# Reading a nanobody interface on YaaA

A methionine, with its flexible, sulfur-bearing side chain, sat beside a glutamine in a helix at the site considered here. The target was YaaA, an S4 domain-containing protein from Bacilli, and the binder was a nanobody of 125 residues. All structures and binding outcomes below were computed, and none was measured.

Target sequence: MADTVKINSEYVTLGQFLQMVDVVSTGGMAKAFLSEHPIYINGEQDNRRGRKLRNGDIVLIPGKGKLKIEQD

Starting nanobody: EVQLLESGGGEVQPGGSLRLSCAASGFFISEKKMSWYRQAPGKQREWVSTIFSDGSANYAESVKGRFTISRDNAKNTLYLQMSSLRAEDTAVYYCAKTRYGPGPDDVYRNLPDYWGQGTLVTVKP

Computed backbone of the complex, before any changes:
Amino acid sequence: MADTVKINSEYVTLGQFLQMVDVVSTGGMAKAFLSEHPIYINGEQDNRRGRKLRNGDIVLIPGKGKLKIEQD
Amino acid sequence: EVQLLESGGGEVQPGGSLRLSCAASGFFISEKKMSWYRQAPGKQREWVSTIFSDGSANYAESVKGRFTISRDNAKNTLYLQMSSLRAEDTAVYYCAKTRYGPGPDDVYRNLPDYWGQGTLVTVKP
Repeated sequence: MADTVKINSEYVTLGQFLQMVDVVSTGGMAKAFLSEHPIYINGEQDNRRGRKLRNGDIVLIPGKGKLKIEQD
Repeated sequence: EVQLLESGGGEVQPGGSLRLSCAASGFFISEKKMSWYRQAPGKQREWVSTIFSDGSANYAESVKGRFTISRDNAKNTLYLQMSSLRAEDTAVYYCAKTRYGPGPDDVYRNLPDYWGQGTLVTVKP
């Protein structure tokens, strides 16, 4: 079961998302995290910091699990 | 202790510009997600913009292209540059330090953790 995370905007980037959900505290830590850990978006690996995440996307973060994005 | 002090509000003509400031103490704004919210008379508070620790920013659709969030880490101060102002931008503006957590509906989102007393922006006819 995926936990739901609300976003206010049409999208957030993967780098913003990692900061948003407190996986990393800084942008530099987001870059380091993405270089070291595979991220899956809707079942497909995509570690690009600029990858846009929108309503309905499911993001799998190692150590945190699956998170479903919903737009307010 | 965390304190946020907004300033820079005032009266402005439609199409005008104004820069809001938010002096922060008790934490380093460079390390946190910071947001602006606003509350128009008789309305619920609404999110305006967020700046993330890497300097990237997101905006509410109603202000995209007109407002710019920024910060000066040396002064520990958050800014909101507003341009092309409209009557609908009239509101009390609040800066906020946000955190990830459950909202009143138990759904996780970024929520204001601390905010100040606000600064009034009035766009006159």

Numbering runs sequentially along each chain, not by an antibody scheme. Target residues are always labelled as such, and all others belong to the nanobody, whose binding loops are CDR1, CDR2 and CDR3. Each design was made from the baseline, the best design so far, and compared with it. The first baseline was the starting nanobody, which could not be placed reliably on the target.

## 1. F52->V + Y108->M

Our calculations indicated that F52->V + Y108->M disfavored complex formation. Aromatic rings in CDR2 and CDR3 gave way to smaller hydrophobic side chains. Neither design had a dependable pose, so contacts could not explain the result, and the baseline stayed.

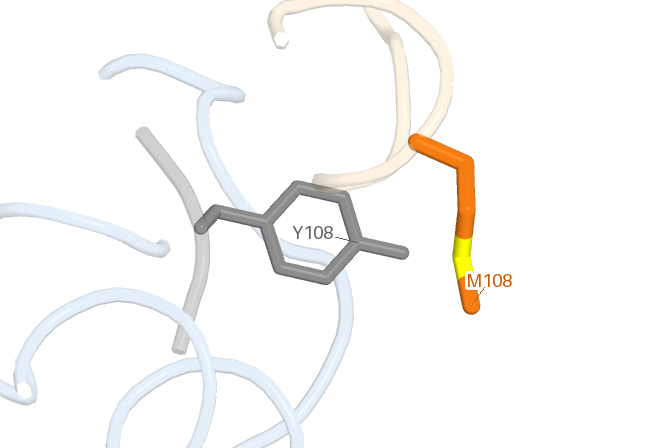
Y108->M, with the old binder laid onto the new pose and no target residue near enough to draw; close-ups show old side chains in gray, new ones in orange and target residues in blue. The close-ups each come from a single predicted structure, whose polar contacts are dashed; the description keeps to bonds found in a majority of the models.

## 2. K33->V + S53->I

K33->V + S53->I was annotated in the prediction as probably a better binder, and it became the baseline. A pose now emerged, although V33 in CDR1 made no lasting contact and I53 in CDR2 only grazed target Q19 and S25. Such light contact did not explain the gain.

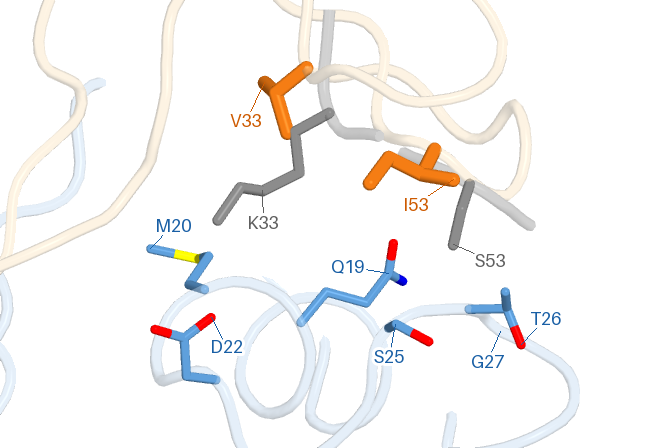
S53->I and K33->V, with target Q19, M20, D22 and S25.

## 3. V33->K + N110->L

For V33->K + N110->L, the computed call was better, and both were carried forward. Where valine had made no lasting contact, K33 lay against target Q19 and hydrogen-bonded to its backbone, plausibly because lysine has both reach and a donor group. L110 in CDR3 only brushed target N8, as asparagine had. Elsewhere, D54 gained a salt bridge with target R49. The credit could not be divided between the mutations.

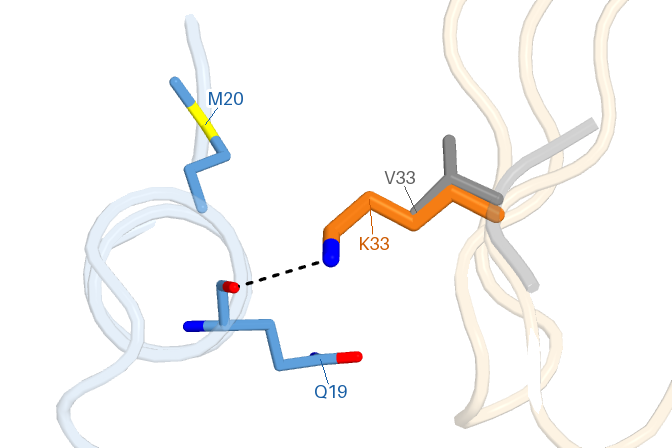
V33->K, with target Q19 and M20.

## 4. D54->T + Y100->R

With D54->T + Y100->R installed, the binder was predicted to be far inferior, and the baseline stood. D54 in CDR2 had hydrogen-bonded to target Q19 and paired with target R49, while Y100 in CDR3 had rested on target M20. The variant had no reliable pose. Removing an acid near an arginine, or bringing a charge up to methionine, could each have been costly.

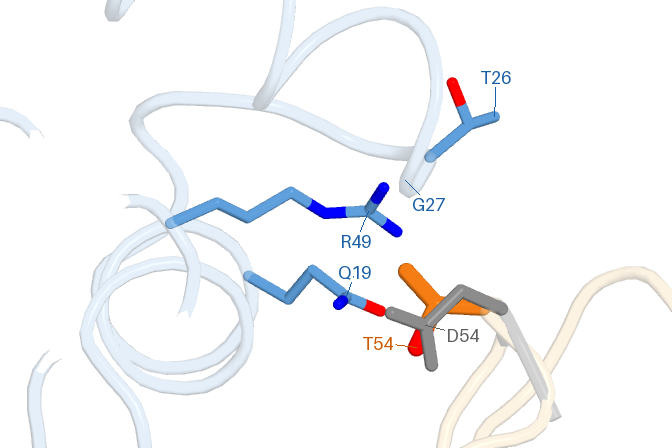
D54->T laid onto the earlier pose, with target Q19, T26, G27 and R49.

## 5. K33->L + Y100->M

Adding K33->L + Y100->M was expected to weaken binding, and neither was kept. L33 lost the lysine's hydrogen bond and packing with target Q19, whereas M100 still met target M20. Y108 also lost its contact with target V21. New contacts, from I53 to target S25 and a backbone hydrogen bond between D54 and target Q19, apparently did not compensate.

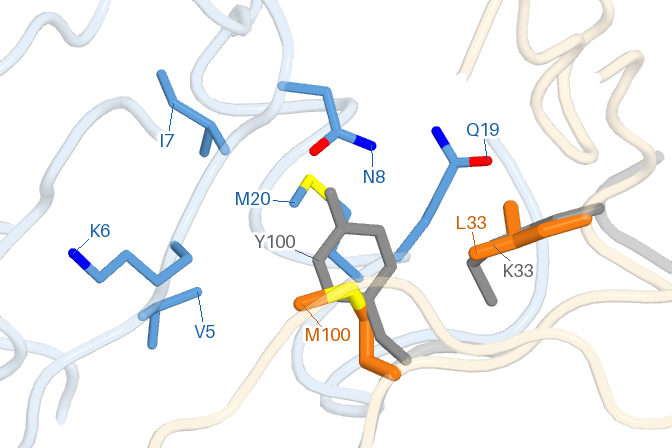
Y100->M and K33->L, with target V5, K6, Q19 and M20.

## 6. D54->Y + Y108->E

According to the prediction, the D54->Y + Y108->E variant bound far worse than the baseline, which was retained. Y108 had paired backbone to backbone with target strand residues T4 and K6, leaned on target V5 and V21, and hydrogen-bonded to target D22. No credible pose remained. Glutamate probably suited those hydrophobic and acidic neighbors poorly, and tyrosine could not replace the D54 salt bridge.

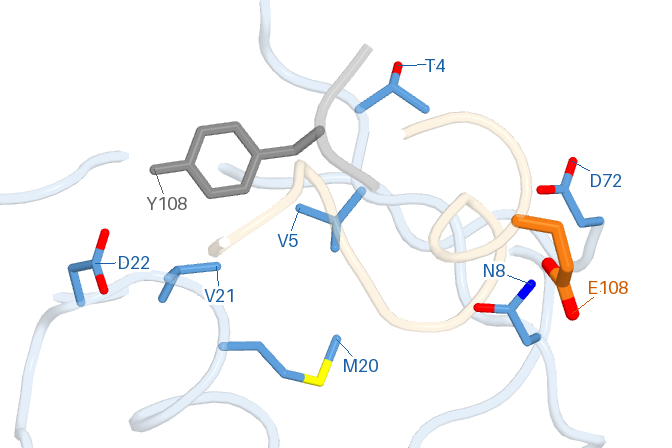
Y108->E laid onto the earlier pose, with target T4, V5, V21 and D22.

## 7. I53->T

Our calculations indicated that I53->T was roughly neutral toward complex formation, so I53 stayed. Isoleucine had made a backbone hydrogen bond with target Q19, and threonine also bonded to that residue. Y108 gained a hydrogen bond to target K64 without evident benefit. Position 53 seemed to accept a branched side chain whether polar or not.

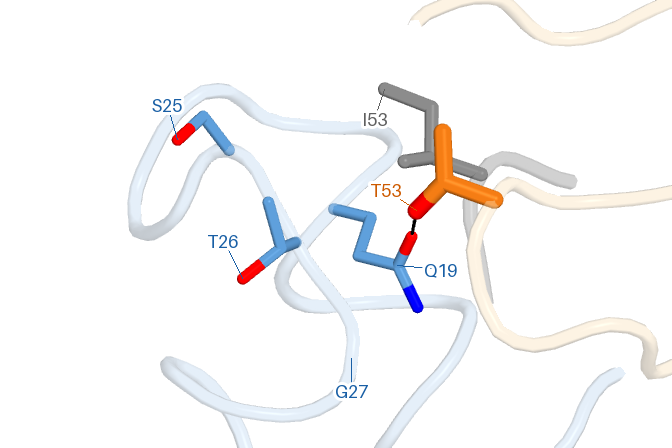
I53->T, with target Q19, S25, T26 and G27.

## 8. V107->Y

The prediction marked V107->Y as probably a neutral change, and valine was retained. Both side chains at this CDR3 position lay against target T4 and K6, so the larger ring found no new partner. R109 also came close to the like charge of target K6.

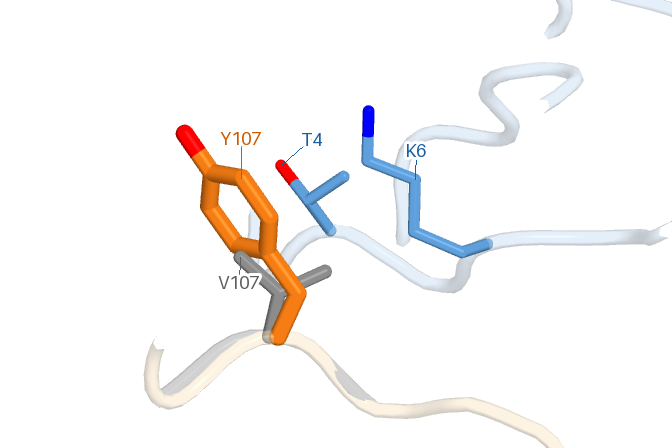
V107->Y, with target T4 and K6.

## 9. D54->Q + Y108->S

For D54->Q + Y108->S, the computed call was far worse, leaving the baseline unchanged. The nanobody could no longer be placed with confidence. Glutamine lacked the charge that had paired with target R49, and serine lacked the bulk that had covered target V5 and V21. Either loss might have been responsible.

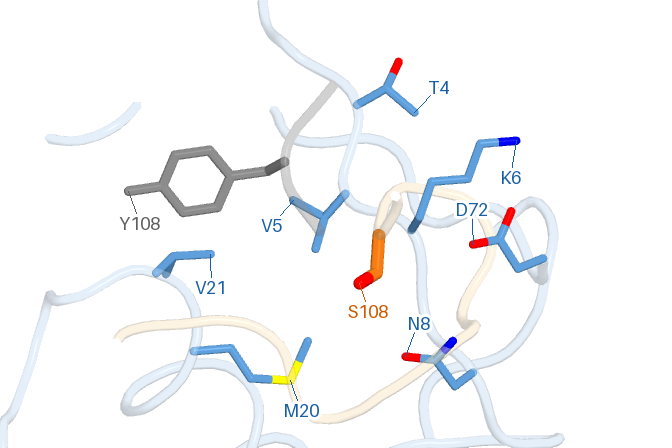
Y108->S laid onto the earlier pose, with target T4, V5, K6 and V21.

## 10. D54->E + A57->Y

With D54->E + A57->Y installed, the binder was modelled as inferior and was set aside. E54 kept a hydrogen bond to target Q19 and touched target G27, but lost the salt bridge with target R49 despite retaining its charge. The longer acid may have fitted less well. Nearby in CDR2, Y57 only skimmed target Q16, as alanine had.

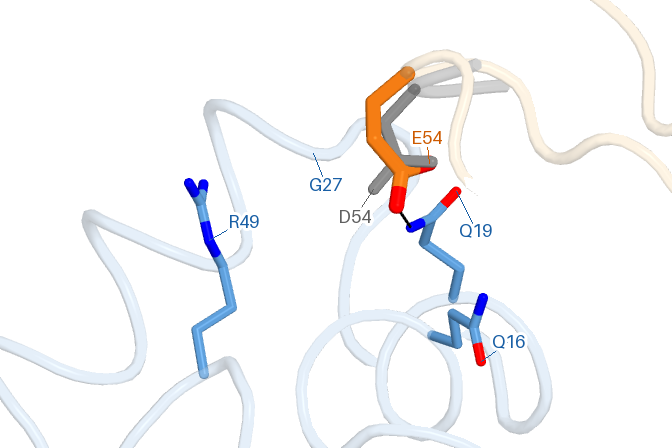
D54->E, with target Q16, Q19, G27 and R49.

## 11. K33->N + Y59->Q

Adding K33->N + Y59->Q was expected to make binding much weaker, and the baseline held. The variant lacked a trustworthy pose. Asparagine may have been too short to reach target Q19 as lysine had. Y59 in CDR2 had made only glancing contact with target S9, though a role in supporting its loop could not be excluded.

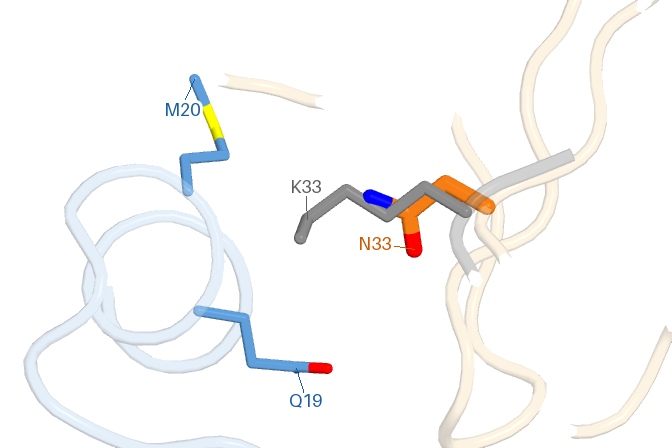
K33->N, with target Q19 and M20.

## 12. F28->T + K33->M

According to the prediction, the F28->T + K33->M variant bound better than the baseline and replaced it. M33 gave up the hydrogen bond to the backbone of target Q19 but nestled against both target Q19 and M20, suggesting that a long nonpolar chain could also serve. D54 gained a backbone hydrogen bond with target Q19, while Y108 left target V21. Position 28 in CDR1 had no persistent contact before or after, but might have helped indirectly.

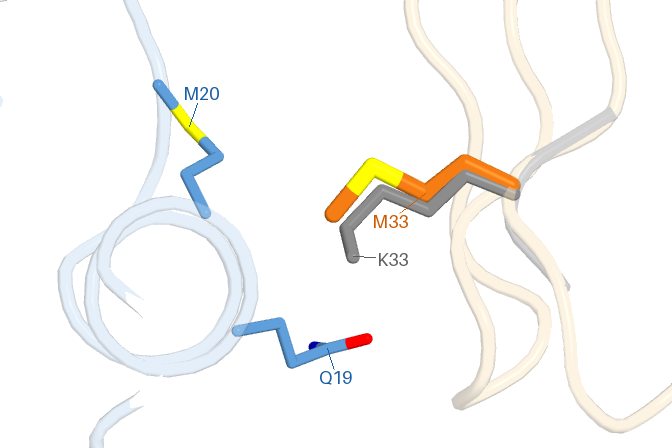
K33->M, with target Q19 and M20.

## 13. Y100->W + Y108->F

Our calculations indicated that Y100->W + Y108->F strongly disfavored complex formation, and both were dropped. Y100 had rested on target M20, and Y108 had held the target strand at T4, V5 and K6. Although both positions remained aromatic, no reliable pose survived. The bulk of tryptophan or the missing hydroxyl at 108 could have been the cause.

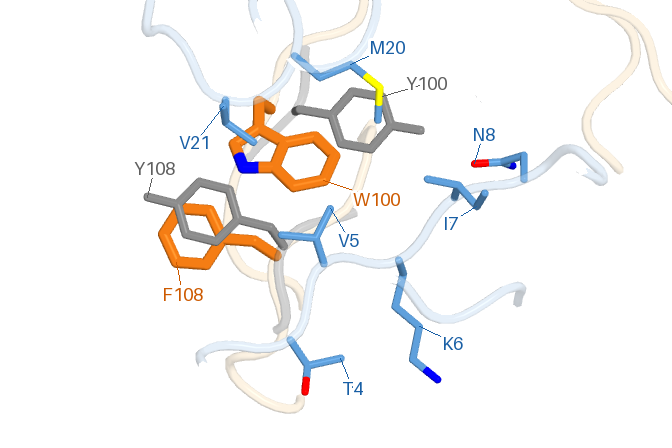
Y100->W and Y108->F, with target T4, V5, K6, M20 and V21.

## 14. Y100->F

Y100->F was annotated in the prediction as probably a better binder, and it became the baseline. Tyrosine had contacted target M20, whereas phenylalanine reached target V5 and V21 as well. Removing the hydroxyl likely let the ring settle into this hydrophobic patch.

I53 gained packing with target S25, and L110 with target M20. In exchange, F52 left target M20, and Y108 lost its backbone bond with target T4 and its contact with target V5. Here the net gain belonged to a single mutation.

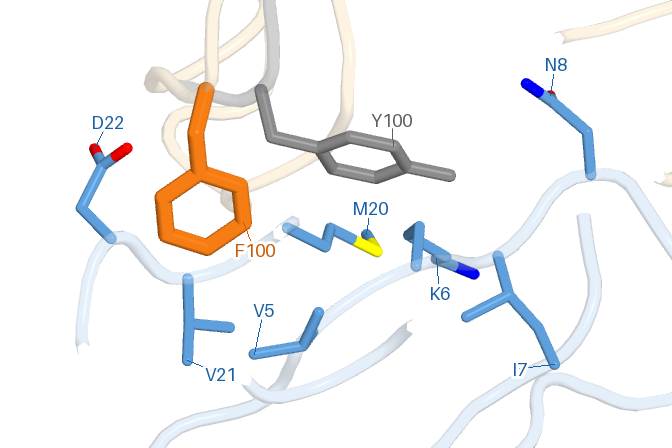
Y100->F, with target V5, M20 and V21.

## 15. R109->Y + L110->F

For R109->Y + L110->F, the computed call was no appreciable difference, so the baseline stayed. In CDR3, Y109 still lay along target K6, shedding both arginine's salt bridge with target D72 and its repulsion from target K6, effects that may have offset each other. F110 met target M20 as leucine had.

F52 shifted from target Q19 to target M20, and M33 also left target Q19. Y108 gained contact with target D3 and regained its backbone bond with target T4.

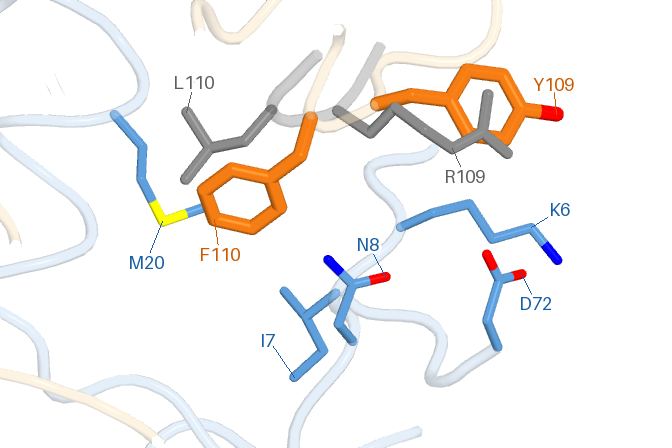
R109->Y and L110->F, with target K6, M20 and D72.

## 16. R109->N

With R109->N installed, the binder was predicted to be inferior, and arginine was kept. N109 still touched target K6, without the repulsion, but lost the salt bridge to target D72. Unlike tyrosine, it perhaps offered too little surface to make up for that. D105 gained a salt bridge with target K6, and F52 moved from target Q19 to target M20, without rescuing the design.

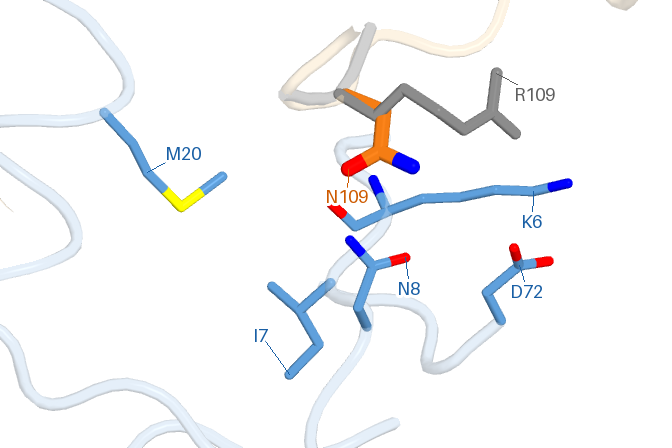
R109->N, with target K6, M20 and D72.

## 17. V107->G + R109->W

Adding V107->G + R109->W was expected to weaken binding, and neither was carried forward. Glycine scarcely reached target T4 and K6, which valine had covered, and may have loosened the loop. W109 lay against target K6 and D72 but could form no salt bridge. Added contacts of F52 with target M20, D105 with target K6 and Y108 with target D3 were apparently insufficient.

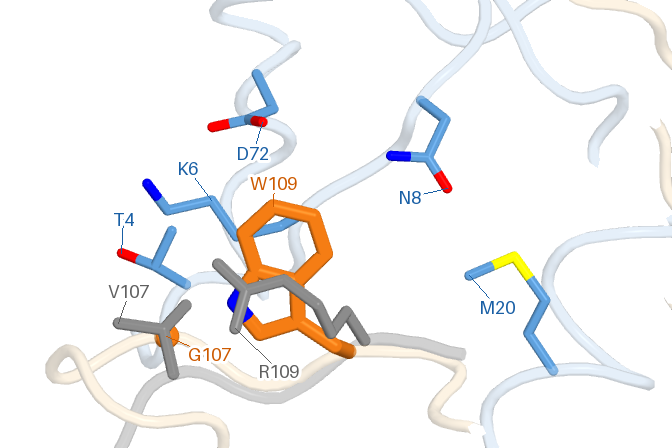
R109->W and V107->G, with target T4, K6 and D72.

## 18. F52->T + R109->W

According to the prediction, the F52->T + R109->W variant bound far worse than the baseline, which remained. F52 had lain across target Q16 and Q19, and R109 had paired with target D72, but the variant had no dependable pose. Because design 17 had kept a pose with W109, suspicion fell on the loss of the F52 ring, although that mutation was not tested alone.

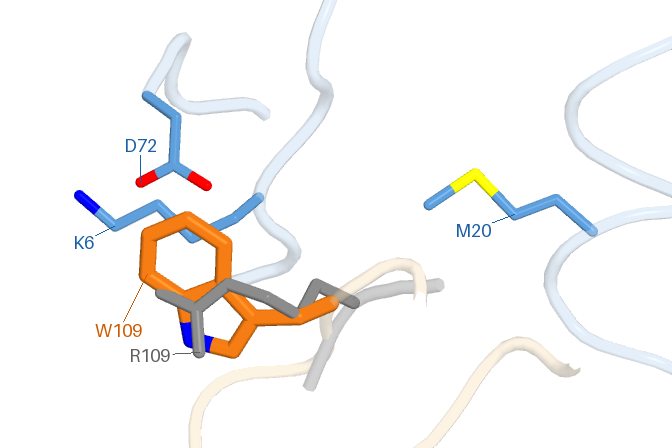
R109->W laid onto the earlier pose, with target K6, M20 and D72.

## 19. M33->K + D106->G

Our calculations indicated that M33->K + D106->G favored complex formation, and this design became the baseline. Methionine's packing with target Q19 and M20 gave way to hydrogen bonds from K33 to both backbones, plus a salt bridge with target D22. Backbone carbonyls and an acid are natural partners for lysine. F52 also regained target M20. Position 106 in CDR3 had no sustained contact in either form, but glycine might have helped the loop adjust, so lysine could not take sole credit.

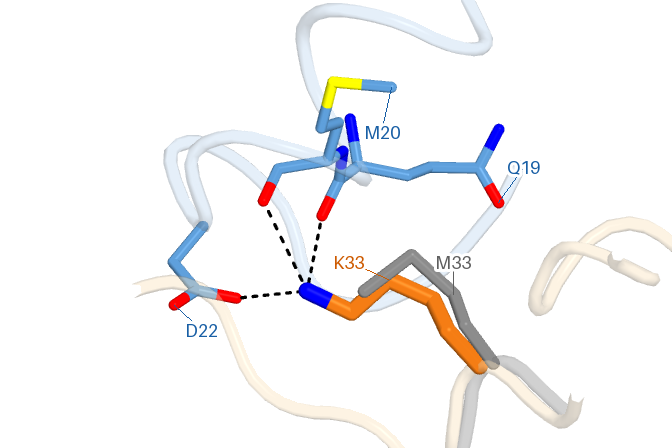
M33->K, with target Q19, M20 and D22.

## What the target wanted from a binder

Design 19 ranked best overall, with a confidently modelled interface and far better predicted binding than the start. It differed from the start by F28->T + S53->I + Y100->F + D106->G + N110->L.

Final nanobody: EVQLLESGGGEVQPGGSLRLSCAASGFTISEKKMSWYRQAPGKQREWVSTIFIDGSANYAESVKGRFTISRDNAKNTLYLQMSSLRAEDTAVYYCAKTRFGPGPDGVYRLLPDYWGQGTLVTVKP

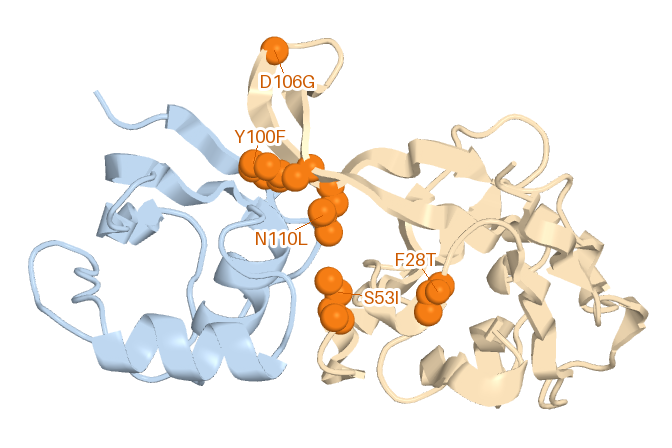
The whole final complex, with the target in pale blue, the binder in pale orange and the side chains that differ from the start as orange spheres.

The predictions favored hydrophobic cover for target M20, supplied by F52, F100 and L110. The clearest evidence was for phenylalanine at 100, which also reached target V5 and V21. Around this core they favored a long side chain at 33, with lysine in the best design serving the helix backbone and target D22, and a short acid at 54 bonded to target Q19. S56 and N58 added hydrogen bonds to target Q16, and framework W47 met target N8 and S9, though these positions were never varied.

Along the target strand, the predictions favored valine or tyrosine at 107, tyrosine at 108 with its backbone paired to target K6, and arginine at 109 reaching target D72. Threonine at 53 was tolerated, as was Y109 together with F110.

They disfavored asparagine at 109. They also disfavored designs that removed the ring at 52, replaced D54 or Y108, put leucine or asparagine at 33, put glycine at 107, or put arginine, methionine or tryptophan at 100. These last warnings all came from paired mutations, so they applied more firmly to the combinations than to any single residue.